Designing a minibinder for adenosylcobinamide kinase

A surface that mixes oily and charged groups poses a chemical problem: a binder must cover the nonpolar side chains without stranding polar ones away from water. Here that surface belongs to bacterial adenosylcobinamide kinase. All structures and binding effects below are predicted by computer, and none has been measured.

Target sequence: MMNTHRIAQLPVKKLVIGGCRSGKSRYAEQWVAQNFSDKVFVATLEARNDAEMDQRIALHRQSRGIGWLTVEEPLDLAGVLDKNQTGSEVFLVDCLTMWLTNMMMQDFSDEKIQGEVARLCKTVATLDTSVVLVANEVGLGIVPESPLGRRFRDLAGWTNQQMALVCEQVVFVAAGLPLRLKG

Starting binder: NDDPDDLQAGYRAEEEDGKTYYDYLILDKNRKVIEQGVTTDPKEFAELKKKYPKRISDKQLFFLIIMKIIL

The two are predicted to dock like this:
Amino acid sequence: MMNTHRIAQLPVKKLVIGGCRSGKSRYAEQWVAQNFSDKVFVATLEARNDAEMDQRIALHRQSRGIGWLTVEEPLDLAGVLDKNQTGSEVFLVDCLTMWLTNMMMQDFSDEKIQGEVARLCKTVATLDTSVVLVANEVGLGIVPESPLGRRFRDLAGWTNQQMALVCEQVVFVAAGLPLRLKG
Amino acid sequence: NDDPDDLQAGYRAEEEDGKTYYDYLILDKNRKVIEQGVTTDPKEFAELKKKYPKRISDKQLFFLIIMKIIL
Repeated sequence: MMNTHRIAQLPVKKLVIGGCRSGKSRYAEQWVAQNFSDKVFVATLEARNDAEMDQRIALHRQSRGIGWLTVEEPLDLAGVLDKNQTGSEVFLVDCLTMWLTNMMMQDFSDEKIQGEVARLCKTVATLDTSVVLVANEVGLGIVPESPLGRRFRDLAGWTNQQMALVCEQVVFVAAGLPLRLKG
Repeated sequence: NDDPDDLQAGYRAEEEDGKTYYDYLILDKNRKVIEQGVTTDPKEFAELKKKYPKRISDKQLFFLIIMKIIL
């Protein structure tokens, strides 16, 4: 017979979405820091030989403060969550949209990308550790003028929909202010 | 102030429904995007390639196009 105490301790699965410069990452980081002590930041944007981008990555890491471990994983998100769940209270994945970009840069087909999204969603749904994921909302913007841009927009929208299905909390951040969409 | 021969450009062509789309980005010497867009006009694209002969890598172009949408 299941113990009701165990049901009340279920891990949090939360998706935070927003537009460019919405404050979504700051909201997600602050929410995680307010609710957990031992935190793992999973960065999908890795350091590169591009001084401007590398400086942005370093400044963002520095701003997170005490109690964060940073793991860089541009491609195998499901694998990194499985490997690192012991000893941490929460993962903050920032962001799914860059993860999608990384897969497209590897010339993954739409079918392969969709398979990787399904695998990540299954991992998030079943993981005993809390997971907060950040993603861009790109569908409210101007329609991209090129096939590459339209493909990206469509895959990003689909990915957000799939992740929202397995997360019990979904928040849309606009102008630094959270709007609860689910949960 | 920047000489076009010192600027770098990324160019990408792709096909959809029998139509060619030409993506382009122009970077200054500090690697900031100063011009970007998409054209279906091959004459306009040819003029851009002639004006800005130095190229960035195809991977750098891909990354910059997508980062425009994200950031």

The 71-residue binder lays its second helix against the target's helical residues, including M98, T101, M105, L148 and F152, while its strands meet the target from E145 to R150. Every swap is in the binder, and each mutant is built from and compared with the running best, initially the starting design.

The first mutant is E16R+F62H. Binder E16 touches target P147 and forms a salt bridge with R150, while F62 rests on target M104, M105 and L148. What is the consequence for target engagement?

Prediction: Probably weaker engagement, so the starting design stays. No reliable pose emerges, leaving the new contacts unknown. Placing a positive charge near target R150 may contribute.

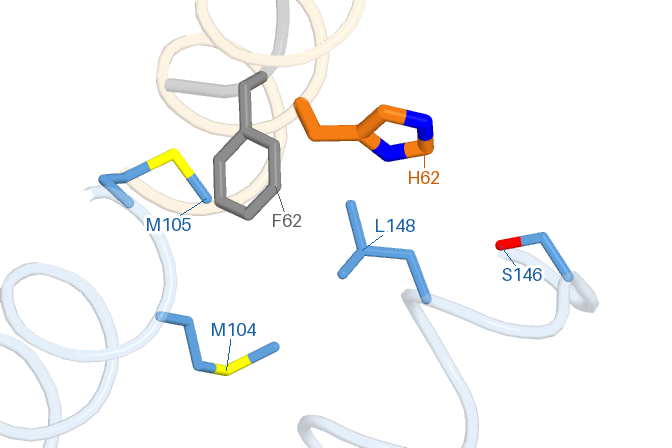
F62H near target M104, M105 and L148, with the old side chain gray, the new one orange and target residues blue. Dashes in these pictures mark polar contacts in a single prediction; some don't hold up in repeat predictions, and the text doesn't count them.

In the helix, F63 touches target L45, R48 and M105, and in the tail L71 touches target M53. What does F63Y+L71Q do to the interaction?

Prediction: It tightens the interaction, and this becomes the running best. Y63 keeps target R48 and M105, Q71 lies against target C20, and binder I69 gains target G149. A hydroxyl and an amide may suit these partly polar surroundings, though neither swap can be credited alone.

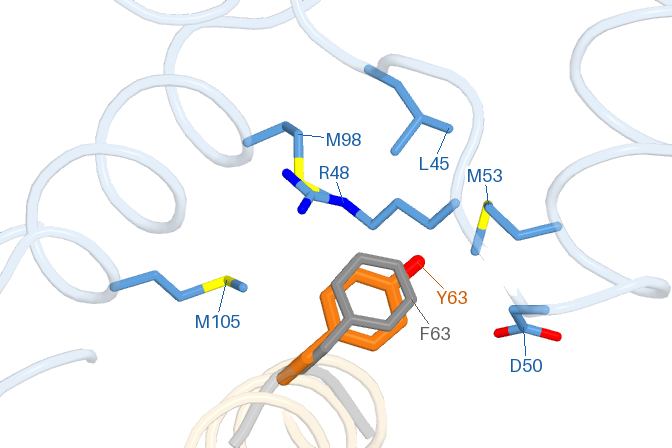
F63Y near target L45, R48 and M105.

E14 packs against target P147 and L148 and hydrogen-bonds to the L148 backbone; Y63 contacts target R48 and M105. True or false: E14K+Y63H binds less tightly than the running best?

Prediction: True, it binds far less tightly and is discarded. The pose is too uncertain to read contacts from. Lysine cannot accept a hydrogen bond as glutamate can, which may be part of the cost.

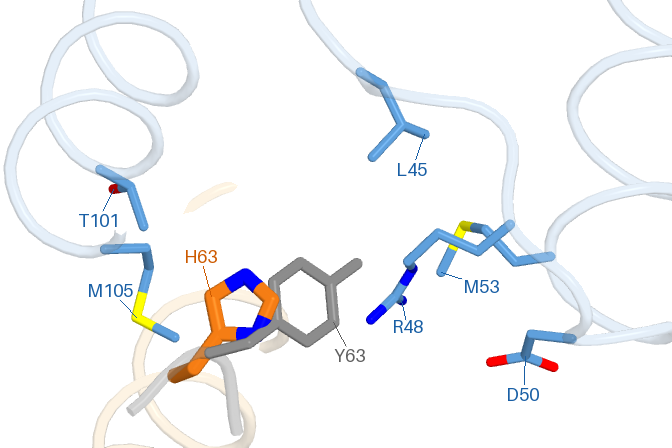
Y63H near target R48, T101 and M105.

R31 only grazes target N49, while I69 sits against target P144, G149 and F152. How would you characterise the effect of R31L+I69L on binding?

Prediction: Unfavourable; binding suffers and the running best stands. L31 has no lasting target contact, and L69 keeps the same partners. The contacts offer little explanation.

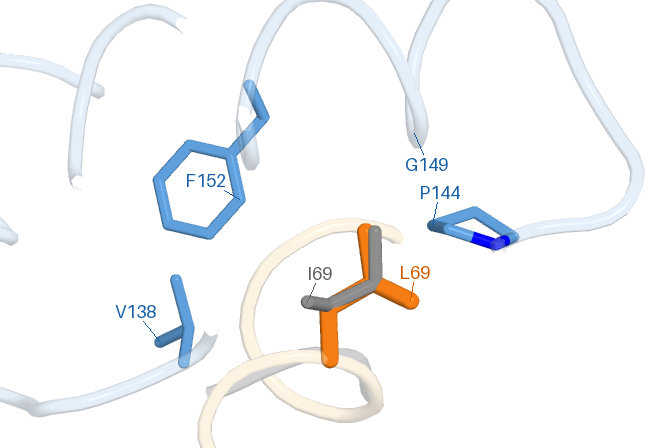
I69L near target P144, G149 and F152.

E16 touches target P147 and pairs with R150, and D23 hydrogen-bonds to target S146. What follows for engagement from E16L+D23E?

Prediction: Probably weaker engagement, so both swaps are dropped. L16 still touches target P147 but cannot form the salt bridge, while E23 keeps the bond to target S146 and adds packing there. The missing charge pair is the likelier cause.

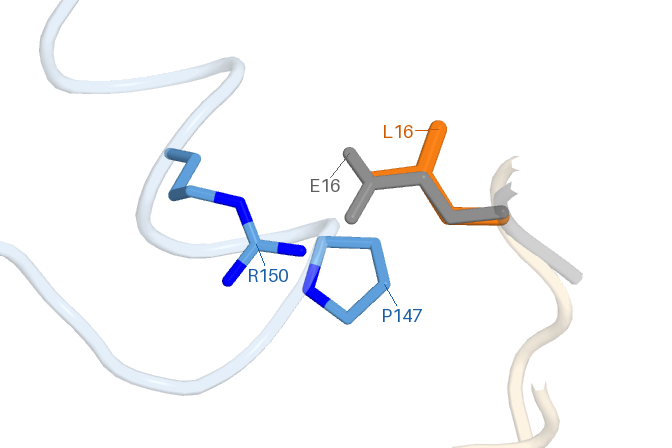
E16L near target P147 and R150.

D58 has no lasting target contact, and F62 covers target M104, M105 and L148. What does D58N+F62K do to the interaction?

Prediction: It tightens the interaction greatly, and both swaps join the running best. K62 still lies on target M105 and L148 and adds a salt bridge to D107. Binder I66 gains target M104, and I69 gains target V138. Lysine plausibly fits because its carbon chain covers nonpolar surface while its tip reaches an acid. N58 stays off the target but could contribute indirectly.

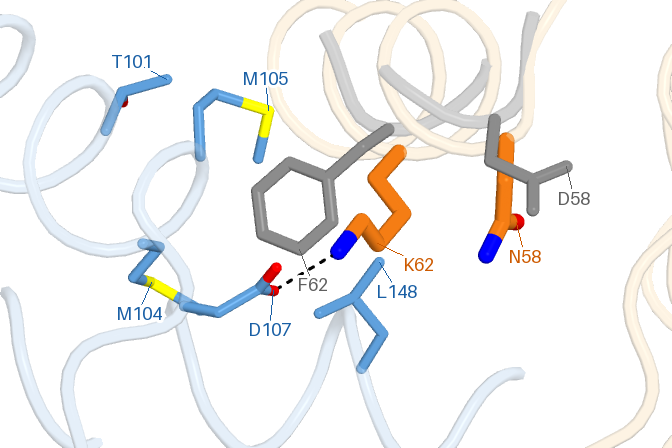
F62K and D58N, with target M104, M105, D107 and L148.

I69 now contacts target V138, P144, G149 and F152, and I70 contacts target T97 and F152. True or false: I69S+I70L binds less tightly than the running best?

Prediction: True, it binds less tightly and is set aside. S69 retains only target F152, while L70 keeps its partners and adds target N136. Despite some gains elsewhere along the helix, serine is probably too small and polar for this patch.

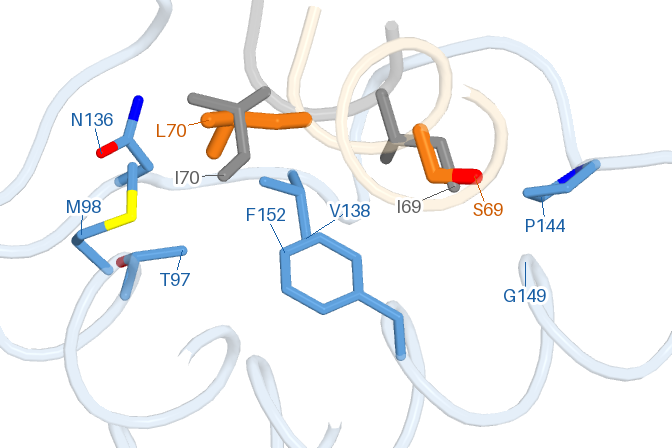
I70L and I69S near target T97, N136, P144 and F152.

Neither Q36, in a strand, nor L61, in the second helix, touches the target steadily. How does Q36S+L61T affect binding?

Prediction: Favourable; binding improves, giving a new running best. Both new residues also stay off the target. Elsewhere, Y21 packs against target S146, D23 hydrogen-bonds to it, and K62 bonds to the target's M104 backbone, while I69 loses target V138. The effect seems indirect, perhaps a shift in how the binder sits.

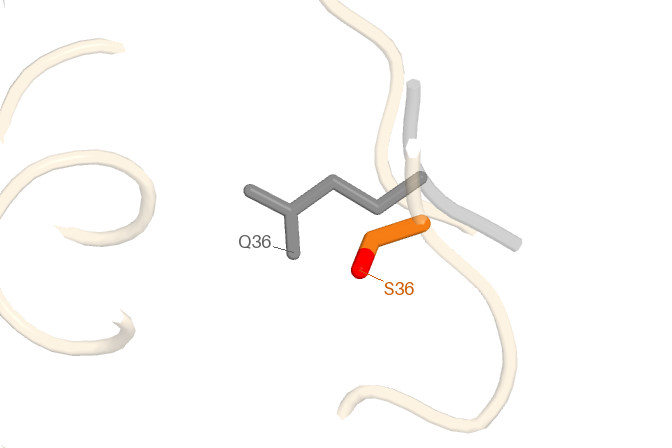
Q36S, with no target residue close enough to be drawn.

Y21 rests on target S146 and P147, and I69 on target P144, G149 and F152. What should Y21E+I69L mean for engagement?

Prediction: Probably much weaker engagement, and the running best is kept. E21 holds target P147 and gains a salt bridge to R150, but both it and binder D23 lose target S146. L69 keeps its partners. The new charge pair may not repay the loss of the ring, although I69L also appeared in an earlier weaker mutant.

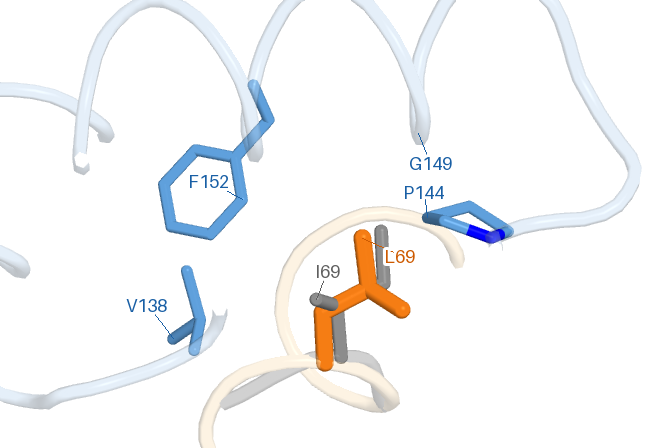
I69L beside target V138, P144, G149 and F152.

E14 contacts target P147 and L148, including the L148 backbone, while Q71 only brushes target C20. What does E14F+Q71N do to the interaction?

Prediction: It loosens the interaction sharply, so neither swap is kept. N71 still brushes target C20, but F14 touches only target P147. Binder E16 loses target P147 and Y21 loses target S146, though Y63 gains a hydrogen bond to target R48. Phenylalanine cannot make the backbone bond, which may unsettle the neighbouring contacts.

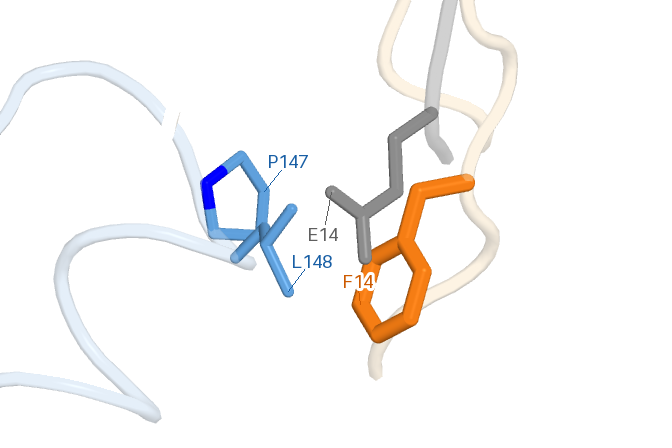
E14F near target P147 and L148.

With E14 bonded to the target's L148 backbone and I70 against target T97 and F152, consider E14R+I70Q. True or false: it binds less tightly than the running best?

Prediction: True, by a wide margin, and it is dropped. Q70 keeps its partners and adds a hydrogen bond to target T101. R14 retains only target P147, and Y21 loses target S146. Arginine is polar but donates hydrogen bonds, so the site may specifically need an acceptor.

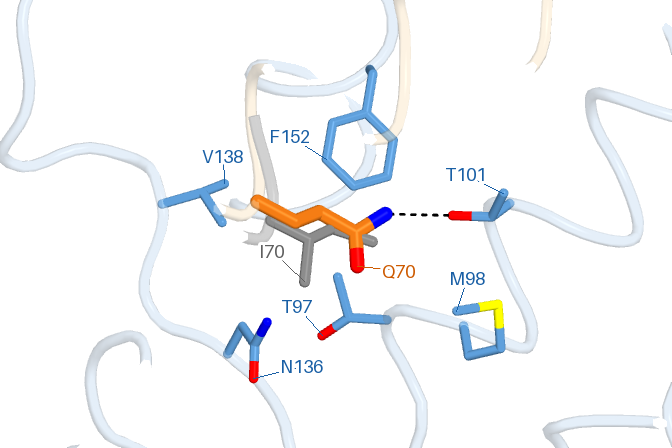
I70Q near target T97, T101 and F152.

On the third strand, V38 touches target E145 and S146; on the helix, I65 touches target L148. What effect does V38N+I65F have on binding?

Prediction: Unfavourable; binding suffers and the running best remains. N38 packs against and hydrogen-bonds to target E145, but it, Y21 and D23 all lose target S146. F65 scarcely reaches target L148, while Q71 settles on target C20. Poorer fit around the target's S146 and L148 probably outweighs the gains.

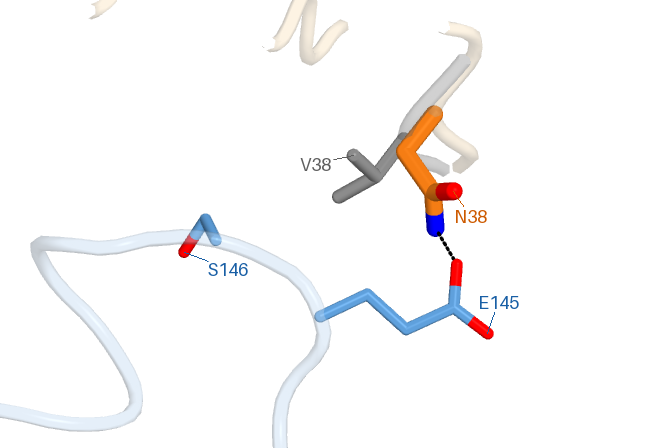
V38N near target E145 and S146.

K62 lies on target M105 and L148, bonds to the M104 backbone and pairs with D107; Q71 brushes target C20. What happens to engagement when K62F+Q71L restores both starting residues?

Prediction: Probably weaker engagement, so K62 and Q71 stay. F62 covers target M104, M105 and L148 without either polar link. L71 touches target C20 and M53, and Y63 trades target T101 for D50. This supports a role for lysine's charged tip, without isolating it.

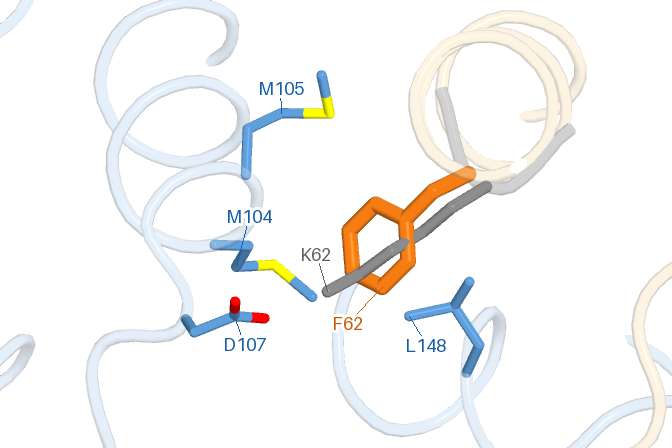
K62F near target M104, M105, D107 and L148.

E14 holds target P147 and L148, and K59 leans on target M105. What does E14Y+K59M do to the interaction?

Prediction: It loosens the interaction greatly and is not carried forward. M59 keeps target M105, but Y14 loses target L148 and its backbone bond, touching only P147. Y21 again loses target S146. A hydroxyl on a bulky ring seems a poor substitute for the carboxylate.

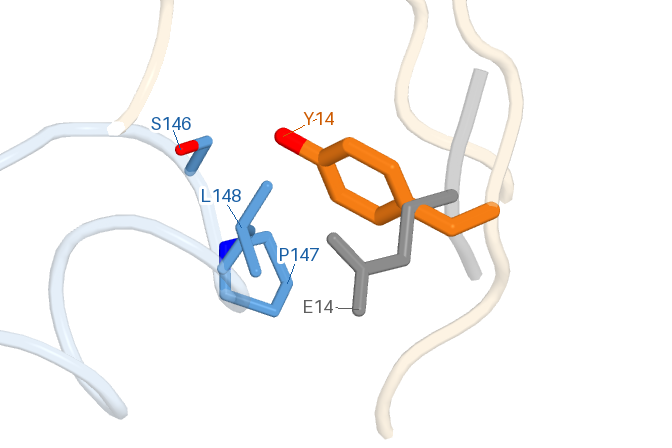
E14Y near target S146, P147 and L148.

E16 touches target P147 and pairs with R150, while I66 nestles among target T101, M104, L148 and F152. True or false: E16R+I66M binds less tightly than the running best?

Prediction: True, it binds less tightly, and the running best holds. M66 keeps its partners and adds target M105. R16 still touches target P147 but loses the salt bridge, and E14 loses its packing against target L148. As with leucine at 16, the missing acid is the likely cost.

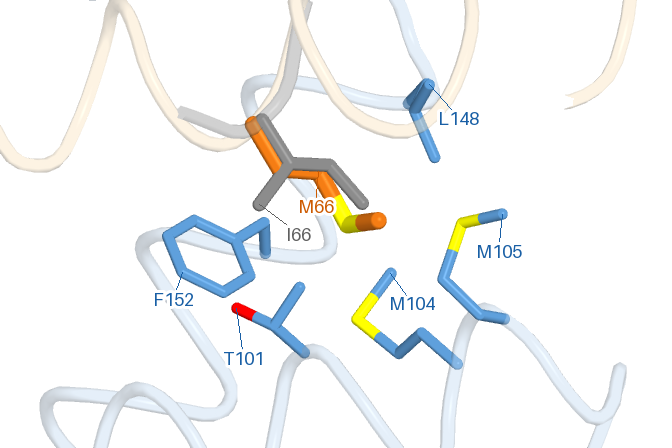
I66M near target T101, M104, M105, L148 and F152.

E16 meets target P147 and R150, and Y21 covers target S146 and P147. How would you characterise E16Q+Y21G?

Prediction: Strongly unfavourable; binding suffers and the mutant is dropped. Q16 makes only a hydrogen bond to target R150, G21 has no lasting contact, and E14 loses target L148. K62's backbone bond shifts from target M104 to M105, and D23 adds packing on target S146. Removing both charge and ring probably undermines the strands' hold.

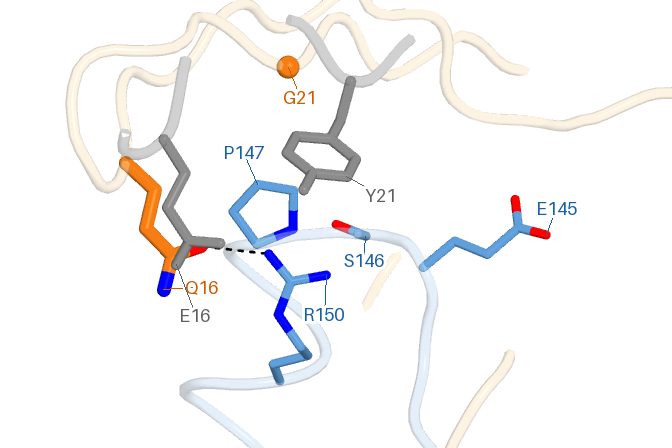
E16Q and Y21G near target S146, P147 and R150.

The best design overall is the one completed by Q36S+L61T, carrying Q36S+D58N+L61T+F62K+F63Y+L71Q. Its modelled interface is confident, and it is predicted to bind far better than the starting design.

Final binder: NDDPDDLQAGYRAEEEDGKTYYDYLILDKNRKVIESGVTTDPKEFAELKKKYPKRISNKQTKYLIIMKIIQ

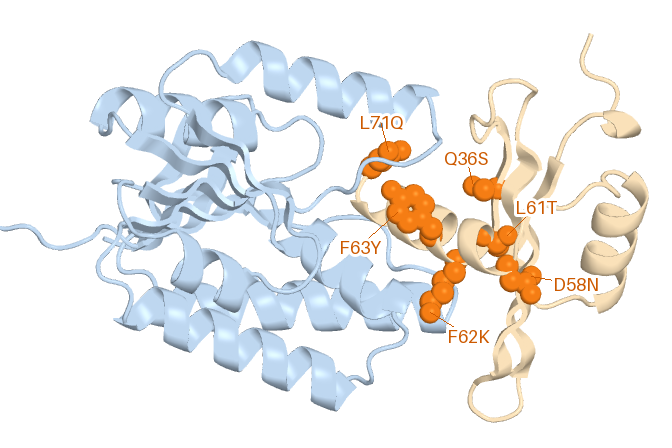
The whole final complex, with the target pale blue, the binder pale orange and side chains that differ from the start as orange spheres.

What does this target want? Because swaps came in pairs, each preference is an inference. On the binder's strands, the predictions favor glutamate at 14 for the target's L148 backbone, an acid at 16 for target R150, and tyrosine at 21 over target S146 and P147, supported by D23 and V38. Every mutant replacing E14 is predicted to be far worse.

On the helix, the predictions favor nonpolar side chains at 65, 66, 67, 69 and 70 against target M98, L148, F152 and their neighbours, with isoleucine retained wherever it was challenged. At the edge they favor lysine at 62, reaching target D107, and tyrosine at 63 beside target R48. The polar residues S36, N58, T61 and Q71 accompany predicted gains with little or no direct contact.

The predictions argue against basic or aromatic residues at 14, losing the charge at 16, removing the ring at 21 and shrinking 69 to serine. They also warn against buying a new hydrogen bond or salt bridge at the expense of the existing contacts with target S146, P147 and L148.